The target is an ACT domain-containing protein from Hyphomicrobiales, and the sequence shown may be just one domain of it. The binder is a nanobody of 115 residues.

Target sequence: MTNLAQPFVLTLTCDDRAGIVAAVTSQLHVLDTNIVESNQYWDRATNCFFMRIAFTPSGETSADRIERGLAPVLGQFEMQGRLIDCRKVTS

Starting nanobody: QVQLQESGGGLVQAGGSLRLSCAVSGITISETNNYWYRQAPGKQRELVAIILTDGGTNYADSAKGRFTISRDNTKNTVYLQMDNLKPEDTAVYYCNAARNLTQYWGQGTQVTVSS

Modelled complex:
């Protein structure tokens, strides 16, 4: 098992529609991040899409830069989201 | 609990102005990036305006020169001043606050611009 330095965990939810995964991962690539884990779930009963992505930056970046870069995608797909810095999790 | 409450929407004639407010509780807005989005019927939600923790602003092309995002840290409130409104600005407007990439959304306020 490999320990990852300074991972972020992004969780997203919205109504299911085509193109969500591609849009999110493409934007993370533009932000120069390395995706470590990606899990997606569709709840057919509620038509909800849920996505959880663990990733690390490959260069200098910040939570603010990641958030700004994702804002257009969050709006495009009407997402609710949360980003967690796993090195600072206290709960 | 974090809450965002939009207000100030309504019906206005083309060329008119509205000022939207987003009252925030549960977090301090000076420590957040703040956004306004809008969604017209049958369309995807689109980003309209950004104000960053350092005060920097950015606008969608459709809003530049007509819309101004601001905030009042003493009232913990974010504003969107919308001038020279056009029928295509008709939408539900949502405020958003984000801290450390944790996102909080308001319920939305309707803006309707008649021709």
């Amino acid at each position: 098992m490999t320990n990852l330095a300074q991972p972020f965990v992004l969780t997203l939810t919205c109504d299911d529609r085509a193109g969500i995964v591609a849009a999110v991962t493409s934007q993370l690539h533009v932000l120069d991040t390395n995706i470590v884990e990606s899990n997606q779930y569709w709840d057919r009963a509620t038509n909800c899409f849920f996505m959880r992505i663990a990733f690390t930056p490959s260069g200098e970046t910040s939570a603010d830069r990641i958030e700004r870069g994702l804002a257009p995608v969050l709006g495009q797909f009407e997402m609710q989201g949360r980003l967690i810095d796993c090195r600072k999790v206290t709960s | 609990q974090v809450q965002l409450q939009e207000s100030g929407g309504g019906l206005v004639q083309a060329g008119g102005s509205l000022r939207l407010s987003c009252a925030v509780s549960g977090i301090t807005i000076s420590e957040t990036n703040n956004y306004w989005y809008r969604q017209a019927p049958g369309k995807q939600r689109e980003l309209v305006a950004i104000i960053l923790t350092d005060g920097g602003t950015n606008y969608a092309d459709s809003a530049k020169g007509r819309f101004t995002i601001s905030r009042d840290n003493t009232k913990n409130t974010v504003y969107l001043q919308m001038d020279n409104l056009k029928p295509e600005d008709t939408a539900v407007y949502y405020c958003n606050a984000a801290r450390n990439l944790t996102q909080y959304w308001g319920q939305g306020t309707q803006v309707t611009v008649s021709s």

The site of interest takes in a helical stretch of the target from A63 to Q76, loop residues R17, E78 and M79, and strand residues L10, L12 and Q80 to L83. Numbering is sequential along each chain and follows no antibody scheme. All structures and binding outcomes here are computed, not measured. The starting nanobody has no reliably modelled position on the target.

In round 1, what does the nanobody substitution L101S do in CDR3?

Result: It is predicted to impair binding. Serine replaces a hydrophobic side chain with a small polar one, but neither version docks reliably, so contacts cannot explain the drop.

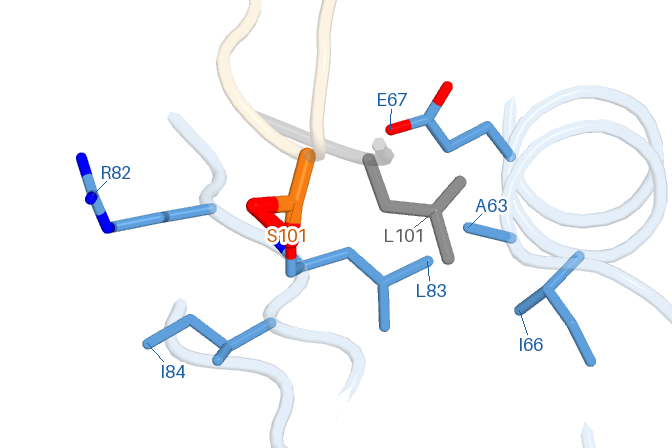
L101S near target E67, R82 and L83, with the old side chain gray, the new one orange and target residues blue. In every panel, a dashed line is a polar contact in that particular model; some don't hold up in repeat predictions, and the text doesn't count them.

For round 2, how does L52Y in CDR2 fare alongside R99G and L101Y in CDR3?

Result: The trio comes out behind the start in the prediction. Adding aromatic rings and removing a positive charge leaves the placement uncertain, and no single substitution can be blamed.

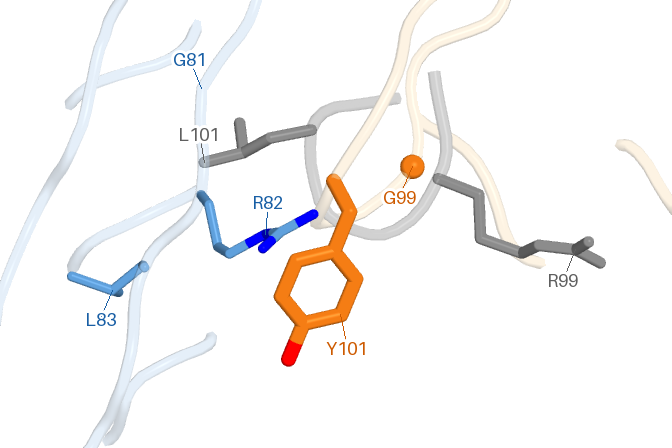
L101Y and R99G near target G81, R82 and L83, with the old binder laid onto the new pose.

Round 3 combines A98F, L101K and T102I, so what follows from this bulkier CDR3?

Result: Predicted binding is weaker, again without a dependable pose to interpret. The starting nanobody remains the best design so far.

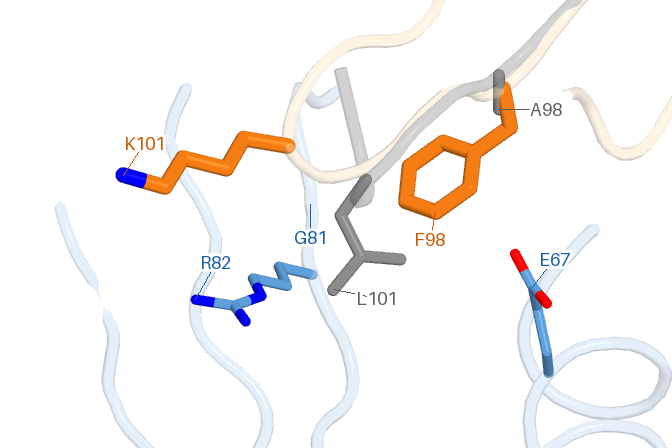
L101K and A98F near target E67, G81 and R82, with the old binder laid onto the new pose.

What happens in round 4, with A98N alone in CDR3?

Result: It comes out far ahead in the prediction and becomes the best design so far. The nanobody now takes up a defined position, with N98 resting against target E67. A neutral amide plausibly suits this acidic neighbour, reaching further than alanine without adding charge. In the same pose, nanobody N33 and Y35 hydrogen-bond to target E67, while CDR3 lies along the target's strand.

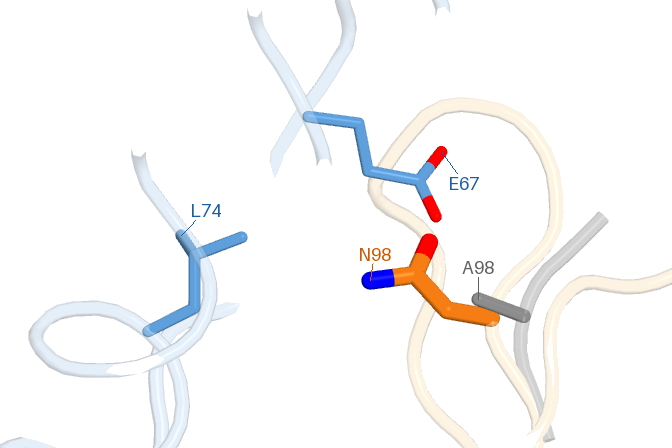
A98N near target E67 and L74, with the old binder laid onto the new pose.

With N98 carried forward into round 5, what is the effect of S30D in CDR1?

Result: The prediction is essentially level, and the substitution is not kept. Neither serine nor aspartate makes lasting contact with the target, which probably explains why the added charge matters little.

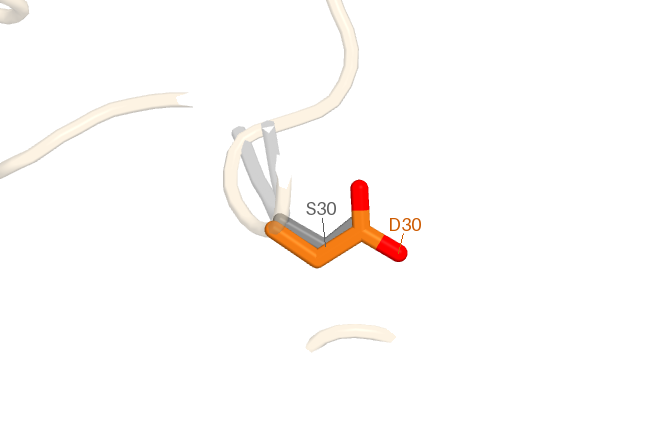
S30D, with no target residue close enough to be drawn.

How does Q103D, in CDR3, fare in round 6?

Result: It is predicted to impair binding severely, and the defined pose is lost. Nanobody Q103 lies against target L74, hydrogen-bonds to the backbone of target L74 and M79, and uses its own backbone to bond with target Q80. Aspartate is shorter and its side chain cannot donate a hydrogen bond, so it likely cannot replace glutamine's links to the target backbone.

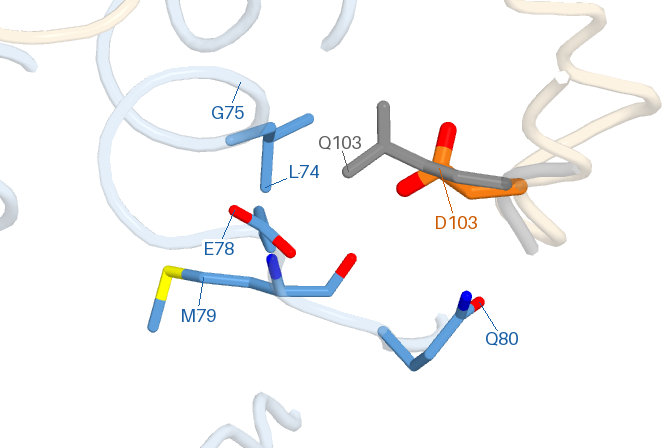
Q103D near target L74, M79 and Q80, with the variant laid onto the earlier design's pose.

Round 7 moves next door in CDR3, so what does T102R bring?

Result: Predicted binding hardly moves, and threonine stays. Both side chains only graze target Q80 and G81, suggesting that this position faces mostly away from the interface.

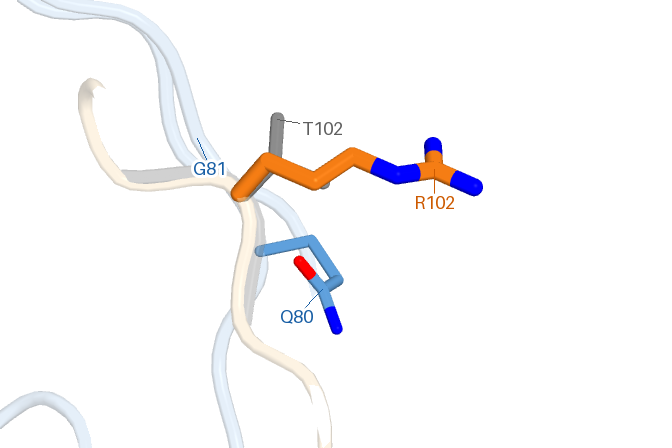
T102R beside target Q80 and G81.

In round 8, what comes of lengthening a CDR2 amide with N58Q?

Result: The variant draws level in the prediction and is set aside. Glutamine reaches target R68 with a hydrogen bond, where asparagine has no lasting contact. Meanwhile nanobody L101 loses touch with target L74, so the gain and the loss may cancel.

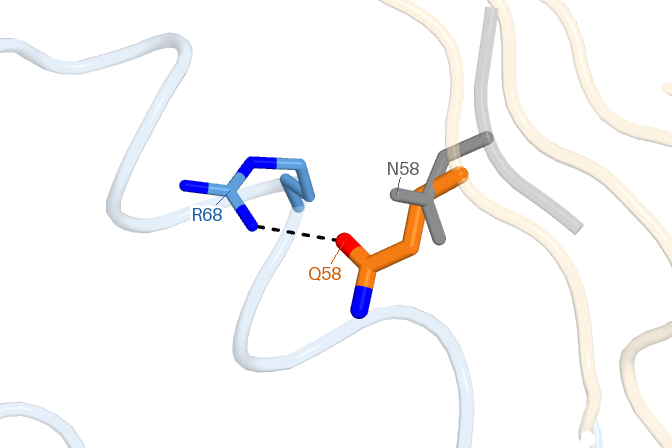
N58Q beside target R68.

For round 9, what happens when Y35S in CDR1 joins N98E and N100D in CDR3?

Result: The set falls far behind in the prediction and no longer docks reliably. Nanobody Y35 hydrogen-bonds to target E67 and lies against target A71, a span serine is unlikely to cover. The CDR3 substitutions put negative charge near target E67 and replace N100, which bonds to the backbone of target L83. Lost contacts and repulsion are both plausible, but their shares cannot be separated.

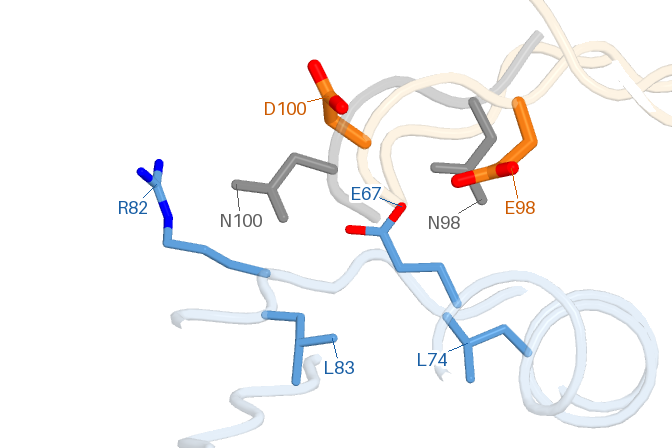
N100D and N98E near target E67, L74, R82 and L83.

What does the CDR1 substitution N33S do in round 10?

Result: It is predicted to impair binding. Serine keeps the hydrogen bond to target E67 but lacks asparagine's close packing there, and nanobody Q103 loses its bond to the backbone of target L74. Keeping a hydrogen bond evidently need not preserve the surrounding fit.

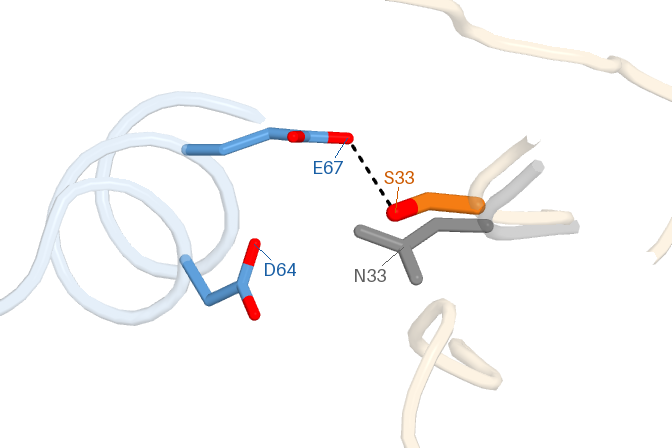
N33S near target D64 and E67.

Round 11 brings together L52R, N100Y and Q103K, so how does the nanobody respond?

Result: Predicted binding drops sharply, and no trustworthy pose remains. Nanobody L52 rests on target R68, where another arginine could be repelled. The other substitutions remove the amides of N100 and Q103, which bond to the target backbone. Any of these could contribute.

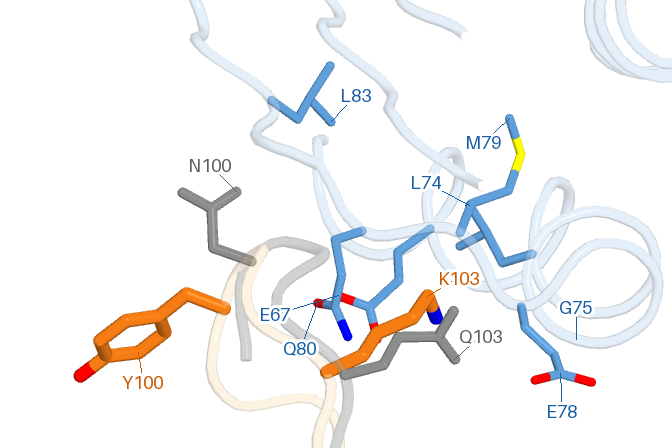
N100Y and Q103K near target E67, L74, M79 and L83, with the variant laid onto the earlier design's pose.

In round 12, what is the combined effect of N33Q, L52G and L101N?

Result: This variant comes out far behind in the prediction, with its placement uncertain. Nanobody L101 nestles among target E67, L74, G81, R82 and L83, a partly hydrophobic patch that probably suits asparagine poorly. However, the side chains meeting target E67 from position 33 and target R68 from position 52 change too, so the cause is unresolved.

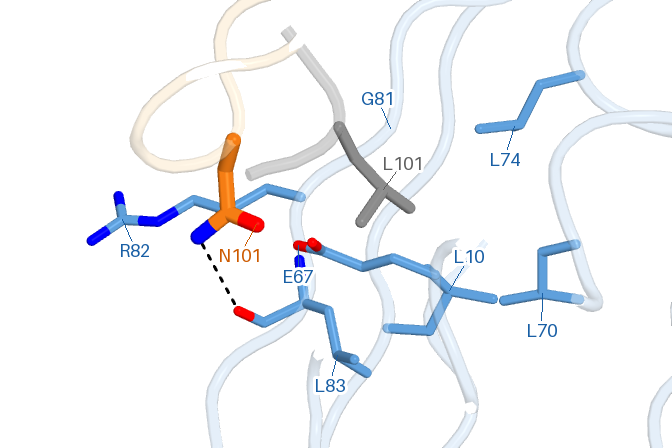
L101N among target E67, L74, G81, R82 and L83.

How do N33G, L52M and T102D fare in round 13?

Result: They leave predicted binding about unchanged and are not kept. Glycine loses the hydrogen bond to target E67, methionine touches target D64 as well as R68, and aspartate merely brushes target G81. Elsewhere, nanobody Y35 gains packing against target E67, while W105 loses contact with target G75. Given the setback with N33S, the tolerance of glycine may reflect compensation by the other changes.

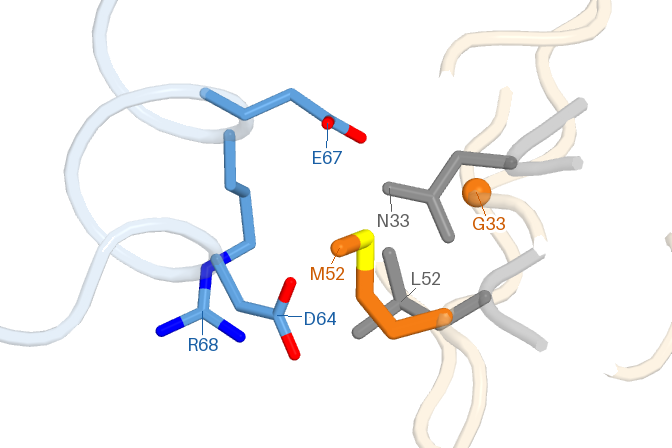
L52M and N33G near target D64, E67 and R68.

For round 14, what do S30D and T32Y in CDR1 do together with L52T in CDR2?

Result: They are predicted to improve binding greatly, and all three join N98 in the best design so far. Nanobody D30 and Y32 make no lasting target contact, and T52 only skims target R68, where leucine sat more closely. Nanobody R45 trades a salt bridge with target E78 for a backbone-to-backbone hydrogen bond with target Q76. Nanobody N100 now bonds to target L83 through its own backbone, and L101 loses its backbone bond to target G81.

These contacts do not clearly explain the gain, which may come from loop shape or seating. S30D alone made little difference, but no variant isolates either of its partners.

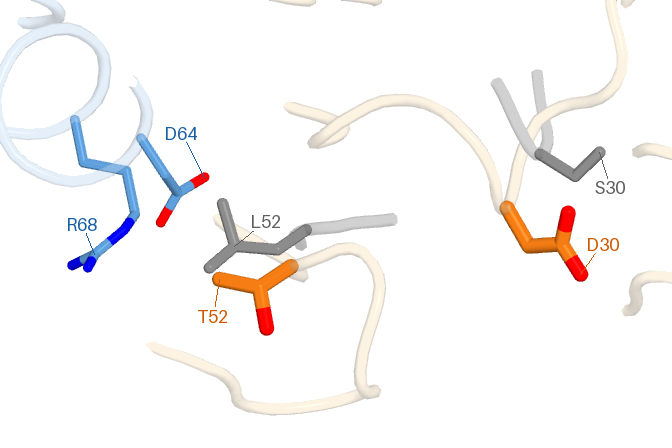
L52T and S30D, with target D64 and R68 drawn.

What does N58Q do on this new background, in round 15?

Result: Once more the prediction is about even, so asparagine stays. Glutamine again hydrogen-bonds to target R68, and nanobody L47 and I50 gain contact with target A71 and R68, respectively. Added contacts need not mean stronger predicted binding.

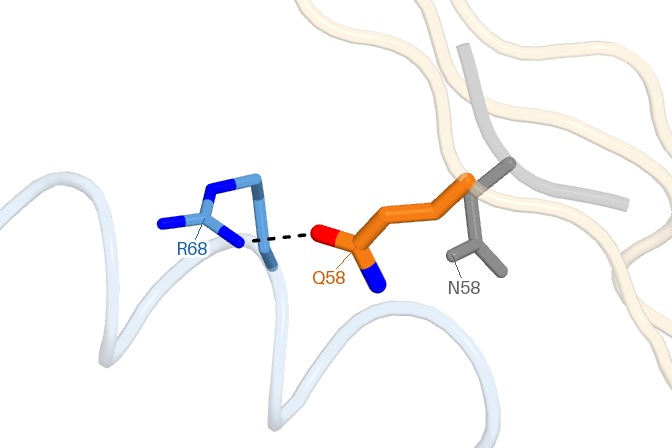
N58Q near target R68.

Round 16 combines Y35V, N98S and L101I, so where does that leave the design?

Result: It ends up far behind in the prediction. Isoleucine keeps leucine's neighbours and adds target L10 and Q80, along with backbone hydrogen bonds. But valine loses tyrosine's contacts with target E67 and A71, serine scarcely reaches target E67, and nanobody N33 loses its bond to target D64. A looser hold on the helix may outweigh the added strand contacts.

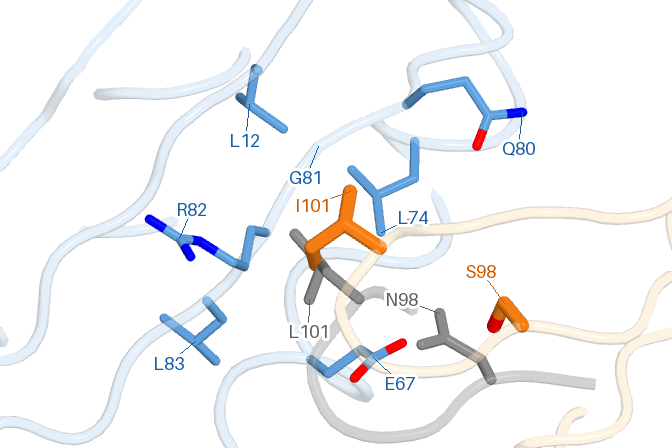
L101I and N98S near target E67, L74, G81, R82 and L83.

In round 17, what follows from N33L, Y35F and L101V?

Result: They are predicted to impair binding heavily, and the nanobody shifts on the target. Leucine and phenylalanine still touch the helix, but cannot form the hydrogen bonds that N33 makes to target D64 and E67 and that Y35 makes to target E67. The smaller valine keeps packing only against target R82, with a backbone bond to target G81. Hydrophobic contact seems a poor replacement for the polar network, although the loss at position 101 could matter as well.

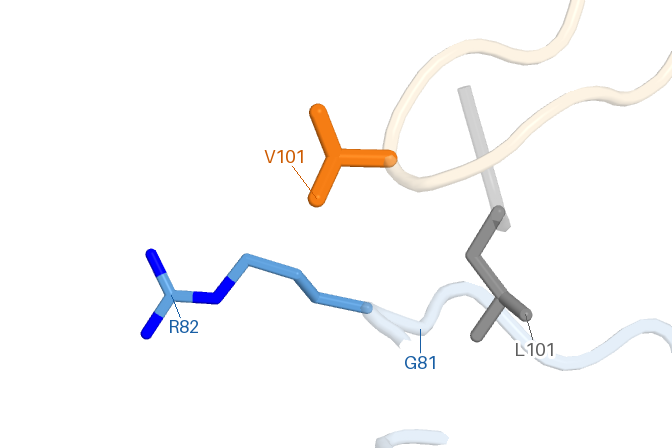
L101V near target G81 and R82, with the old binder laid onto the new pose.

What is the effect of E31Y, in CDR1, in round 18?

Result: Predicted binding stays much the same, and the substitution is not kept. Neither side chain engages the target steadily, so exchanging a charge for a ring here appears to matter little.

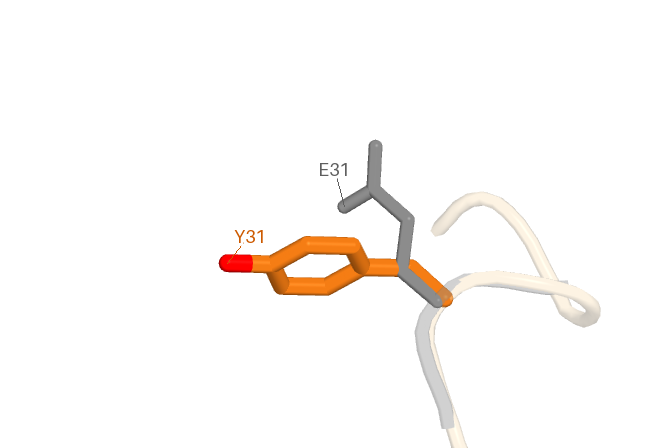
E31Y, with no target residue near enough to be drawn.

The best design overall is that of round 14, carrying S30D, T32Y, L52T and A98N. It comes out far ahead of the start in the prediction, with moderate confidence in its modelled interface.

Final nanobody: QVQLQESGGGLVQAGGSLRLSCAVSGITIDEYNNYWYRQAPGKQRELVAIITTDGGTNYADSAKGRFTISRDNTKNTVYLQMDNLKPEDTAVYYCNANRNLTQYWGQGTQVTVSS

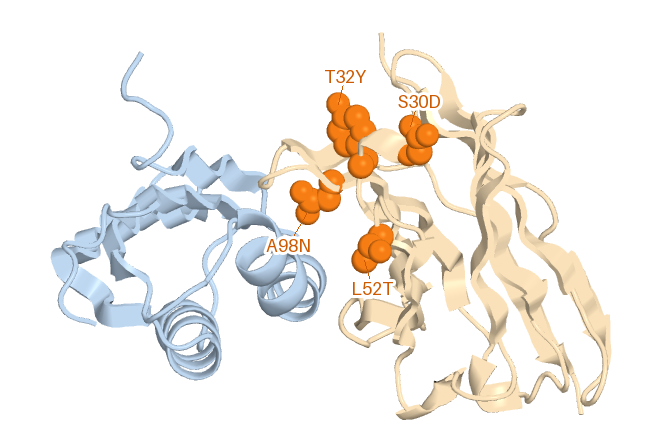
The whole final complex, with the target pale blue, the binder pale orange and side chains that differ from the start as orange spheres.

The predictions favor a binder that meets the target's acidic D64 and E67 with neutral polar side chains. Nanobody N33 bonds to both, Y35 bonds to E67 while covering target A71, and N98, the only substitution to bring a gain by itself, rests against E67. Further along the helix, nanobody framework residues Y37, L47, Q44 and R45 cover target A71, P72, G75, Q76 and E78, though none was varied.

On the strand side, the predictions favor a leucine-sized hydrophobic residue at nanobody position 101, between target L74 and L83. They also favor keeping its neighbours N100, whose backbone pairs with target L83, and Q103, whose amide reaches the backbone of target M79. Nanobody D30, Y32 and T52 are best carried as a set, while positions 31, 58 and 102 tolerate the changes tried.

The clearest things to avoid are aspartate at nanobody position 103 and serine at 33 or 101. Combinations that place acids near target E67 or strip away its hydrogen-bond partners also fare poorly in the predictions, even when they add contacts elsewhere.